Scientist: The surface this binder covers combines an exposed strand, two helices and a loop of very short patch repair endonuclease, a bacterial DNA repair enzyme.

The target sequence is: MVDIHDKKTRSRNMSAIKSTDSKPEKLLRKALFAKGYRFRKNVKTLPGTPDIVLAKYRTCILVHGCFWHMHENCHLFKLPSTRKEFWKAKLLENRSRDMTAQSELLAQGWKVIIVWECSLKGKNKLSLLDVTERLEEFLTVPRVHARALEIR

The starting minibinder is: GLKEEVEEYVEELKKELNKTVKELELEAKIDVKGFISEEYVFILLEVKEKKGSYVLYIQLKKEEVEKSKEDVKEFQKEQLILAKRREIRNQ

Predicted structure:
């Protein structure tokens, strides 16, 4: 049955589709903001340019795309079948930069959370509630004993 | 050497954490790995739950490994307890 406001409804649906198709870091930011957390975004002065920085908890969150960051054993990552050595070298360079950034953040006294794209989108995604619950538990972990969390 | 020390510690952790998983009746599989770089030793706990998985890791200076072993173990056990709390909450 066609709604009398079909154009308006279709426009809202396209906006919802864009929001649903938005980058995984935006999904996570919206969820954290809704729970009352305040944070800085895309902080370029920190190693790795963390997507979310919760200064109150001395915690950086990096949201990793599974292809670009070479997420091993992930259905969202496959090494391209053409020019395999080129792509392998390029992705290993990214991985090396990721590891360096994480280590530098930890050395500066930051806790680090890595949230993989596949945990937020796709067939194996977790609910945003599940993801944020795990993040919240980690925010109170003492920095001396626990440095990083990867959600996959 | 340090490599052998880390490997032995990782195996000890794995054994103790699997015992904790059984005691908590936690529906998860765990693995423990160690890595050594030029500056650091990394101790990783991977937890695979019914849906999803996560890895907790600790970056230690090489000279701090021995004195950190008990703290690392207790931290990792606490994380399994938290995982059990989440499991119960989500039932």
């Amino acid at each position: 049955m066609v709604d009398i406001h079909d154009k308006k409804t279709r426009s809202r649906n396209m906006s919802a589709i864009k929001s649903t198709d938005s980058k995984p870091e935006k999904l996570l930011r919206k969820a954290l903001f809704a729970k009352g957390y305040r944070f800085r975004k895309n902080v370029k002065t920190l190693p790795g340019t963390p997507d979310i920085v919760l200064a109150k908890y001395r915690t950086c969150i990096l949201v990793h795309g599974c292809f670009w960051h070479m997420h091993e054993n992930c259905h969202l990552f496959k090494l391209p079948s053409t020019r395999k050595e080129f792509w392998k070298a390029k992705l290993l360079e990214n991985r090396s930069r990721d590891m360096t950034a994480q280590s530098e953040l930890l050395a500066q006294g930051w806790k680090v959370i890595i949230v993989w794209e596949c945990s937020l989108k796709g067939k194996n995604k977790l609910s945003l509630l599940d993801v944020t619950e795990r993040l919240e538990e980690f925010l109170t972990v003492p920095r001396v004993h626990a440095r990083a969390l990867e959600i996959r | 050497g340090l490599k052998e020390e880390v490997e032995e510690y990782v195996e000890e952790l794995k054994k103790e954490l699997n015992k904790t998983v059984k005691e908590l009746e936690l529906e998860a599989k765990i693995d423990v790995k160690g890595f050594i770089s030029e500056e650091y030793v990394f101790i990783l706990l991977e937890v695979k739950e019914k849906k999803g998985s996560y890895v907790l890791y600790i970056q230690l200076k090489k000279e701090e490994v021995e004195k950190s072993k008990e703290d690392v173990k207790e931290f990792q056990k606490e994380q399994l307890i938290l995982a059990k709390r989440r499991e119960i909450r989500n039932q």

How do they fit together?

Colleague: The structures and binding outcomes here all come from a prediction model, with none measured. The binder's third strand pairs with the target's strand along R147 to R152, while its second helix lies across the stretch from E133 to A146. The binder has 91 residues, and every target residue we discuss is numbered 99 or higher.

Scientist: What does F to A at position 75, in the second helix, do?

Colleague: Predicted binding is about the same, so the start remains the working design. F75 rests against the target's V141, H145 and A146, whereas alanine reaches only H145. New contacts, including a hydrogen bond from Q76 to the H145 backbone, may compensate.

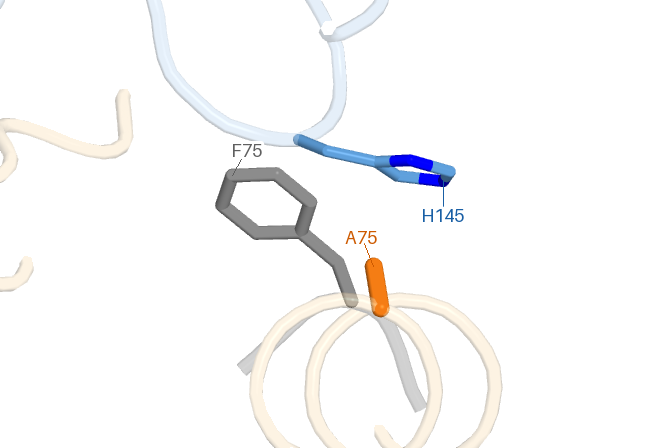
F to A at position 75 beside H145, with the old binder overlaid on the new pose, the old side chain gray, the new orange and target residues blue. The close-ups each come from a single predicted structure, whose polar contacts are dashed; only those that persist from model to model count as bonds in the text.

Scientist: And Y to R at position 57, in the third strand?

Colleague: This mutant is expected to be a far stronger binder and becomes the working design. Arginine keeps the backbone pairing with A148, and its long polar side chain adds a hydrogen bond to Q102. Nearby, Q59 gains a backbone bond with A146, which may secure the strand pairing.

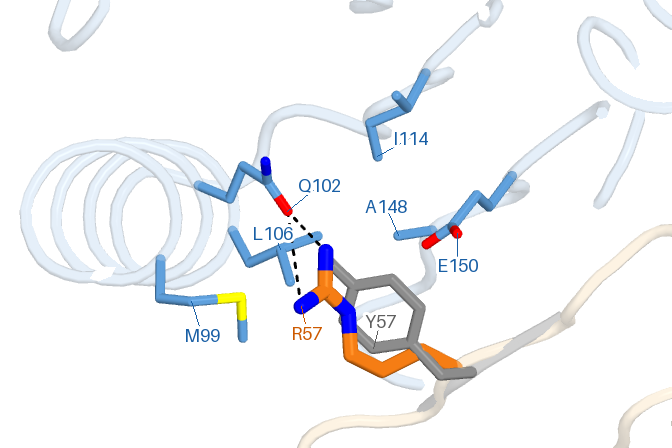
Y to R at position 57, with target residues Q102, L106 and A148.

Scientist: What about Q to W at position 59, along that strand?

Colleague: A much weaker binder is expected, so glutamine stays. Tryptophan lies against L106 and R147 but gives up glutamine's hydrogen bonds to S103 and backbone pairing with A146. Its bulk probably unseats this end of the strand.

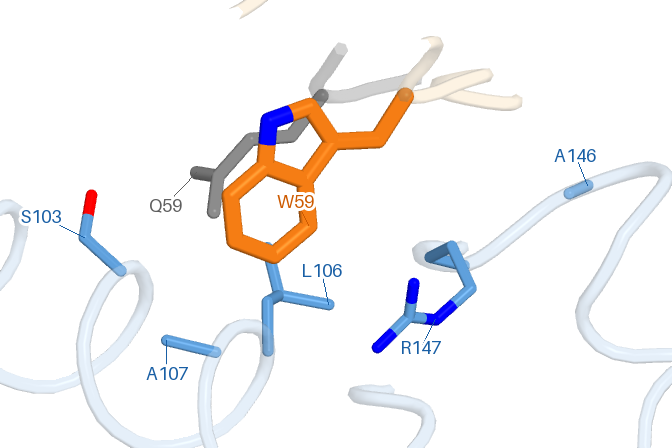
Q to W at position 59, with target residues S103, L106 and A146.

Scientist: Suppose we combine S to D at position 53, R to E at position 57 and L to I at position 82?

Colleague: Expected binding is level, and the working design stands. D53 keeps the backbone bond to R152, and I82 loses a marginal contact with E137. E57 trades the Q102 hydrogen bond for a salt bridge with R147, perhaps also offsetting Q59's lost bonds to S103.

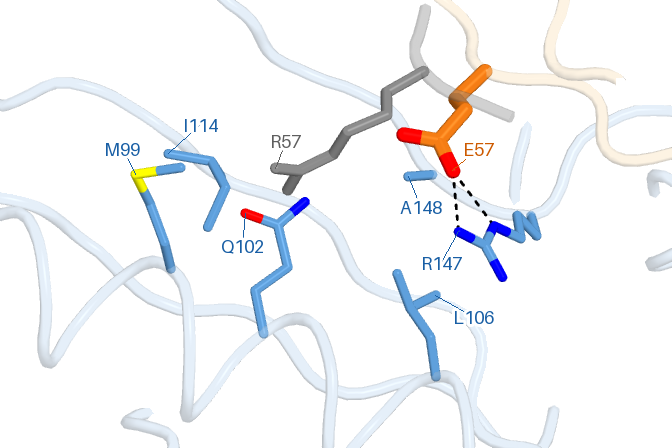
R to E at position 57, with target residues Q102, R147 and A148.

Scientist: How about L to I at position 60, F to Y at position 75 and R to K at position 89?

Colleague: The mutant is expected to be neither stronger nor weaker, and isn't kept. I60 leaves H145, Y75 keeps R147 but loses V141, and K89 lacks the salt bridge to E133. Those lost contacts appear dispensable here.

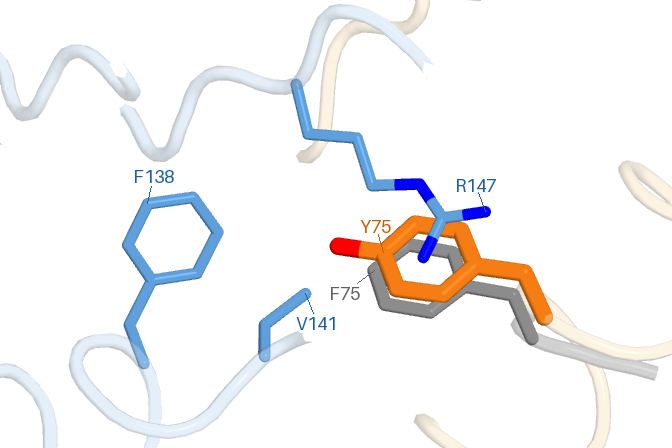
F to Y at position 75, with target residues F138, V141 and R147.

Scientist: What follows from K to E at position 51, S to E at position 53 and Q to F at position 79?

Colleague: We expect a stronger binder, and all three enter the working design. Q79 only grazes V141, whereas phenylalanine settles against E137 and F138, plausibly burying nonpolar surface. Loop residue E51 gains a backbone hydrogen bond to R134, and E53 preserves the R152 contacts. The credit can't be assigned to one substitution.

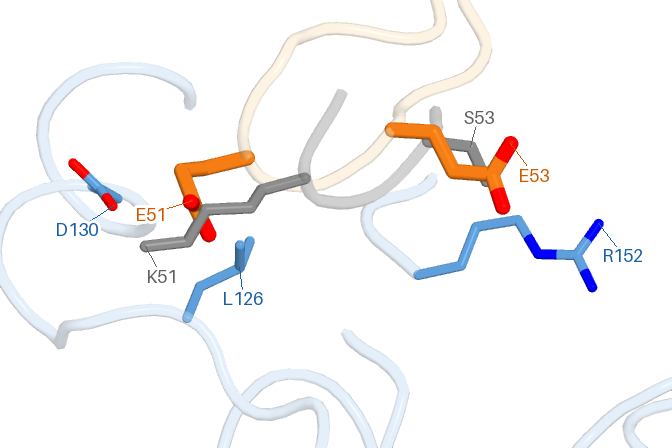
S to E at position 53 and K to E at position 51, with target residues L126, D130 and R152.

Scientist: And Y to N at position 54, F to T at position 75 and F to N at position 79?

Colleague: That is expected to be a weaker binder, so it's set aside. N54 still meets L149 and hydrogen bonds to R134, but T75 only brushes R147, and N79 loses E137 and F138. Small polar groups probably cover this patch less well than rings.

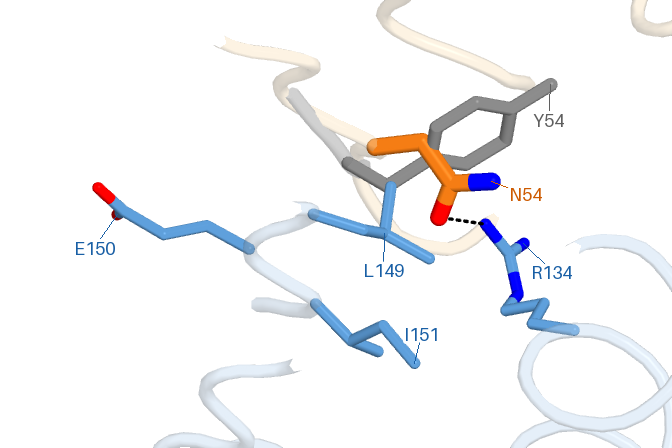
Y to N at position 54, with target residues R134 and L149.

Scientist: Take F to K at position 42, E to G at position 49 and F to Y at position 79.

Colleague: Predicted binding is far weaker, and none is retained. Glycine removes the loop's salt bridge to R134, and K42, in the second strand, loses a faint contact with S103. Y79 bonds to the R134 backbone but leaves F138, as does L56. Any of these could contribute.

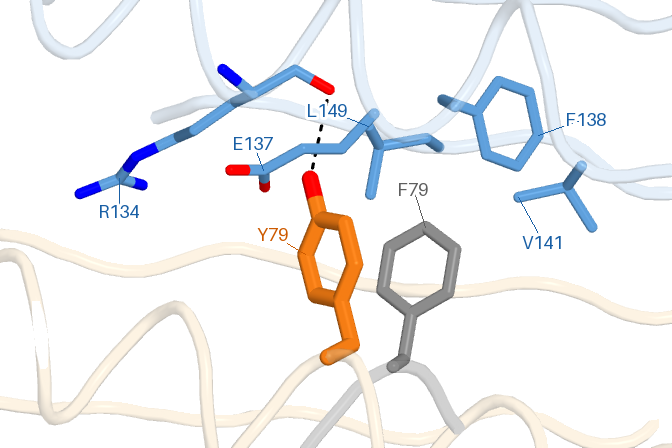
F to Y at position 79, with target residues R134, E137, F138 and L149.

Scientist: What of E to Y at position 53, Q to L at position 59 and F to N at position 79?

Colleague: This mutant is expected to be a far weaker binder and is dropped. The binder shifts on the target. Y53 holds on to R152, but L59 loses the bonds to S103 and A146, and N79 loses F138. Strand and helix seem to loosen together.

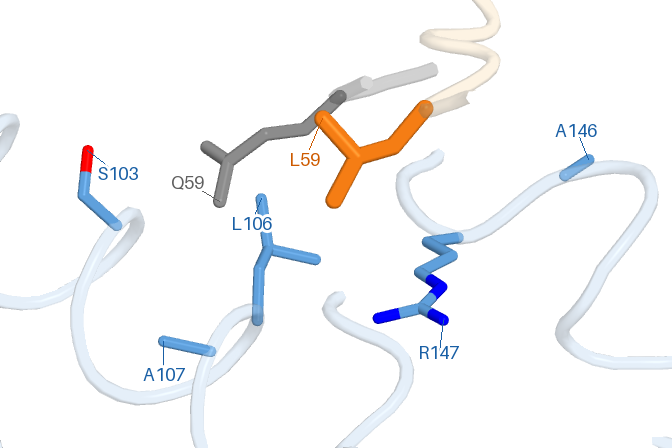
Q to L at position 59, with target residues S103, A146 and R147.

Scientist: Then E to K at position 51, D to E at position 71 and F to Y at position 79?

Colleague: A comparable binder is expected, leaving the working design as it is. K51 forms a salt bridge with D130, the longer E71 hydrogen bonds to H145, and Y79 sits against F138 and L149. The added polar contacts bring no evident net benefit, though tyrosine seems tolerable in this company.

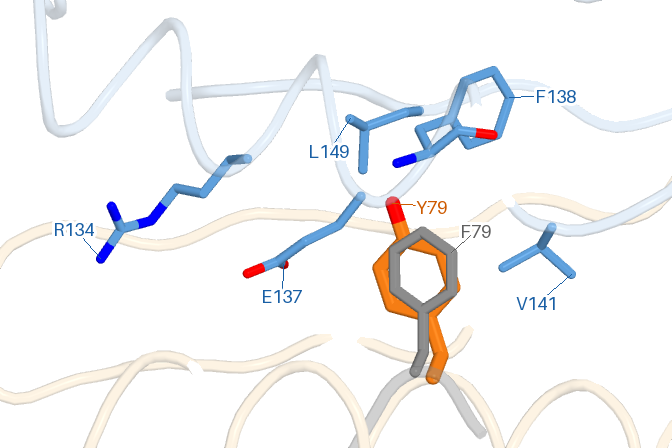
F to Y at position 79, with target residues F138, V141 and L149.

Scientist: How do V to I at position 55, E to I at position 78 and F to Y at position 79 fare?

Colleague: They are expected to make a weaker binder and aren't adopted. I55 adds contact with E150, and Y79 keeps E137 and F138. However, I78 loses glutamate's contact with V141 and salt bridge to R143, while R86 loses packing against E133 and E137, suggesting a less settled helix.

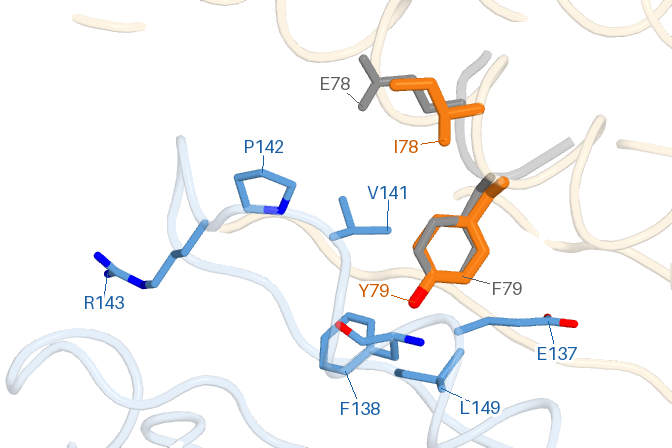
F to Y at position 79 and E to I at position 78, with target residues F138, V141 and R143.

Scientist: Consider E to S at position 53, Y to F at position 54 and L to Y at position 56.

Colleague: The prediction is a weaker binder, so we keep the working design. S53 retains only its backbone bond with R152, and F54 trades L149 for L126 and I151. Y56 keeps L149 but loses F138, perhaps because the larger ring fits leucine's place poorly.

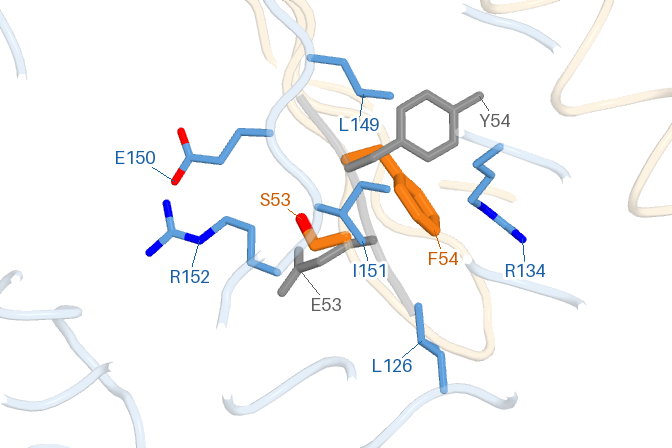
Y to F at position 54 and E to S at position 53, with target residues L126, R134, I151 and R152.

Scientist: What happens with E to D at position 49, V to M at position 72 and E to A at position 74?

Colleague: Binding is expected to be much weaker, and the mutant is discarded. The shorter D49 still pairs with R134, although E51 loses its bond there. In the helix, M72 loses a slight contact with V144, and A74 no longer reaches R143. These modest changes don't readily explain so large a drop.

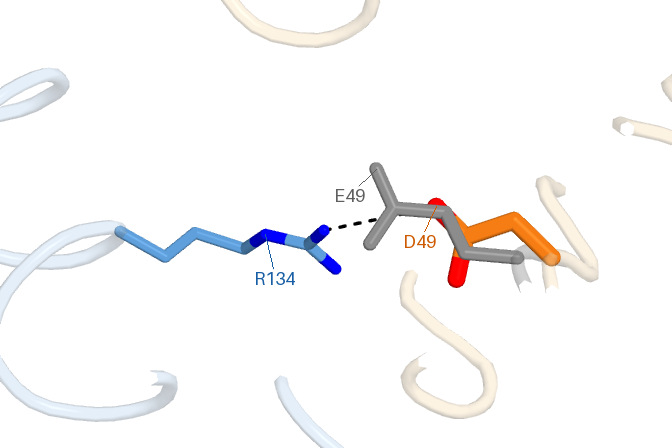
E to D at position 49, with target residue R134.

Scientist: And Y to F at position 54, I to W at position 58 and F to A at position 75?

Colleague: This is expected to be a stronger binder, and it becomes the working design. F54 keeps L149 while releasing R134. I58 touches V144, whereas tryptophan spans V144 and R147, both of which position 75 gives up. The strand's new ring may fill space vacated by the helix, though no mutant isolates that effect.

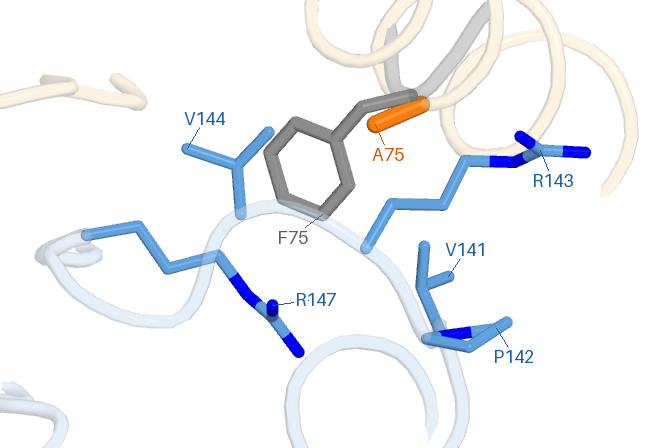
F to A at position 75, with target residues V141, R143, V144 and R147.

Scientist: What about E to F at position 51, F to I at position 54 and R to L at position 57?

Colleague: Expect a far weaker binder, with nothing carried forward. F51 keeps the backbone bond to R134, and I54 contacts R134 and L149. Leucine's side chain cannot hydrogen bond to Q102, W58 changes partners, and Q59 loses its pairing with A146, so the disturbance seems to spread along the strand.

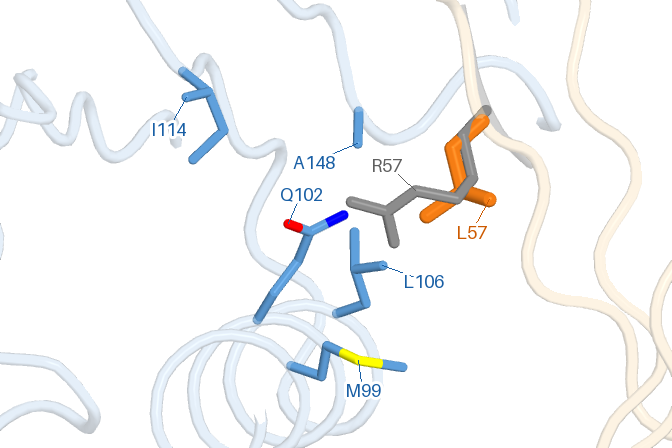
R to L at position 57, with target residues Q102, L106 and A148.

Scientist: Suppose we make K to E at position 22, W to I at position 58 and F to A at position 79?

Colleague: The mutant is predicted to be a weaker binder and is passed over. Position 22, in the first helix, makes no lasting target contact either way. I58 only skims the target, A79 loses F138 and V141, and L56 loses F138 and L149. The smaller side chains probably leave the interface underfilled.

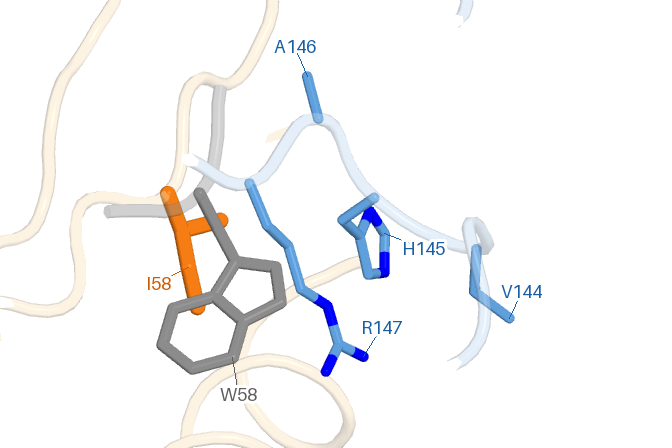
W to I at position 58, with target residues V144, H145, A146 and R147.

Scientist: And E to D at position 51, R to W at position 57 and Q to H at position 59?

Colleague: A far weaker binder is expected, so the working design holds. D51 loses the backbone bond to R134, W57 the bond to Q102, and H59 those to S103 and A146. Both rings still touch the target, but apparently that cannot replace the polar bonds.

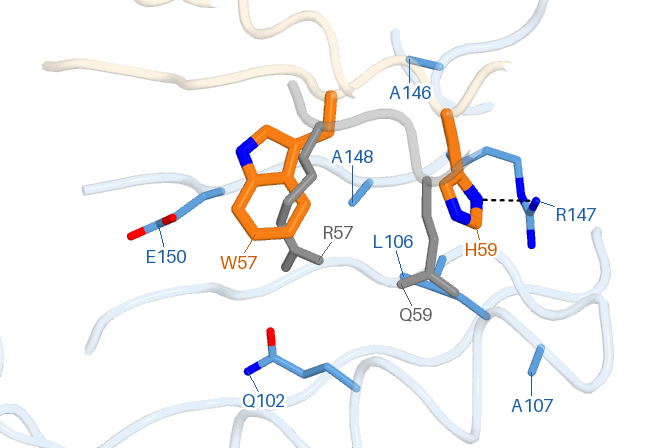
R to W at position 57 and Q to H at position 59, with target residues Q102, L106, A146 and A148.

Scientist: Which design comes out best overall?

Colleague: The one carrying E51, E53, F54, R57, W58, A75 and F79, which is expected to be a far stronger binder than the start.

Its sequence is: GLKEEVEEYVEELKKELNKTVKELELEAKIDVKGFISEEYVFILLEVKEKEGEFVLRWQLKKEEVEKSKEDVKEAQKEFLILAKRREIRNQ

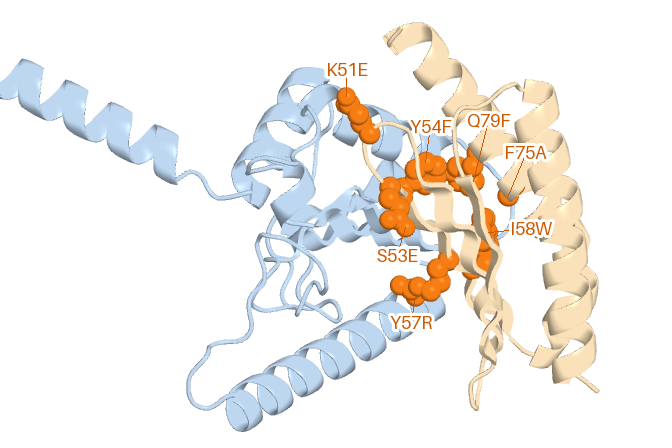
The whole final complex, with the target pale blue, the binder pale orange and side chains that differ from the start as orange spheres.

Scientist: So what does this target want from a binder?

Colleague: The predictions favor a strand paired with the target's backbone from A146 to R152. The clearest preferences are arginine at binder position 57, reaching Q102, and glutamine at 59, reaching S103. Glutamate at 57 is tolerated in one combination, but every mutant replacing Q59 is expected to bind far more weakly.

Combined substitutions also suggest nonpolar cover for the target's F138, V141, V144 and L149: a ring at 54, leucine at 56, tryptophan at 58 alongside alanine at 75, and phenylalanine at 79. At the rim, they favor keeping E49 opposite R134, and E74 and E78 by the target's loop. They argue against hydrophobic side chains at 57 or 59, and against small or polar nonaromatic ones at 79.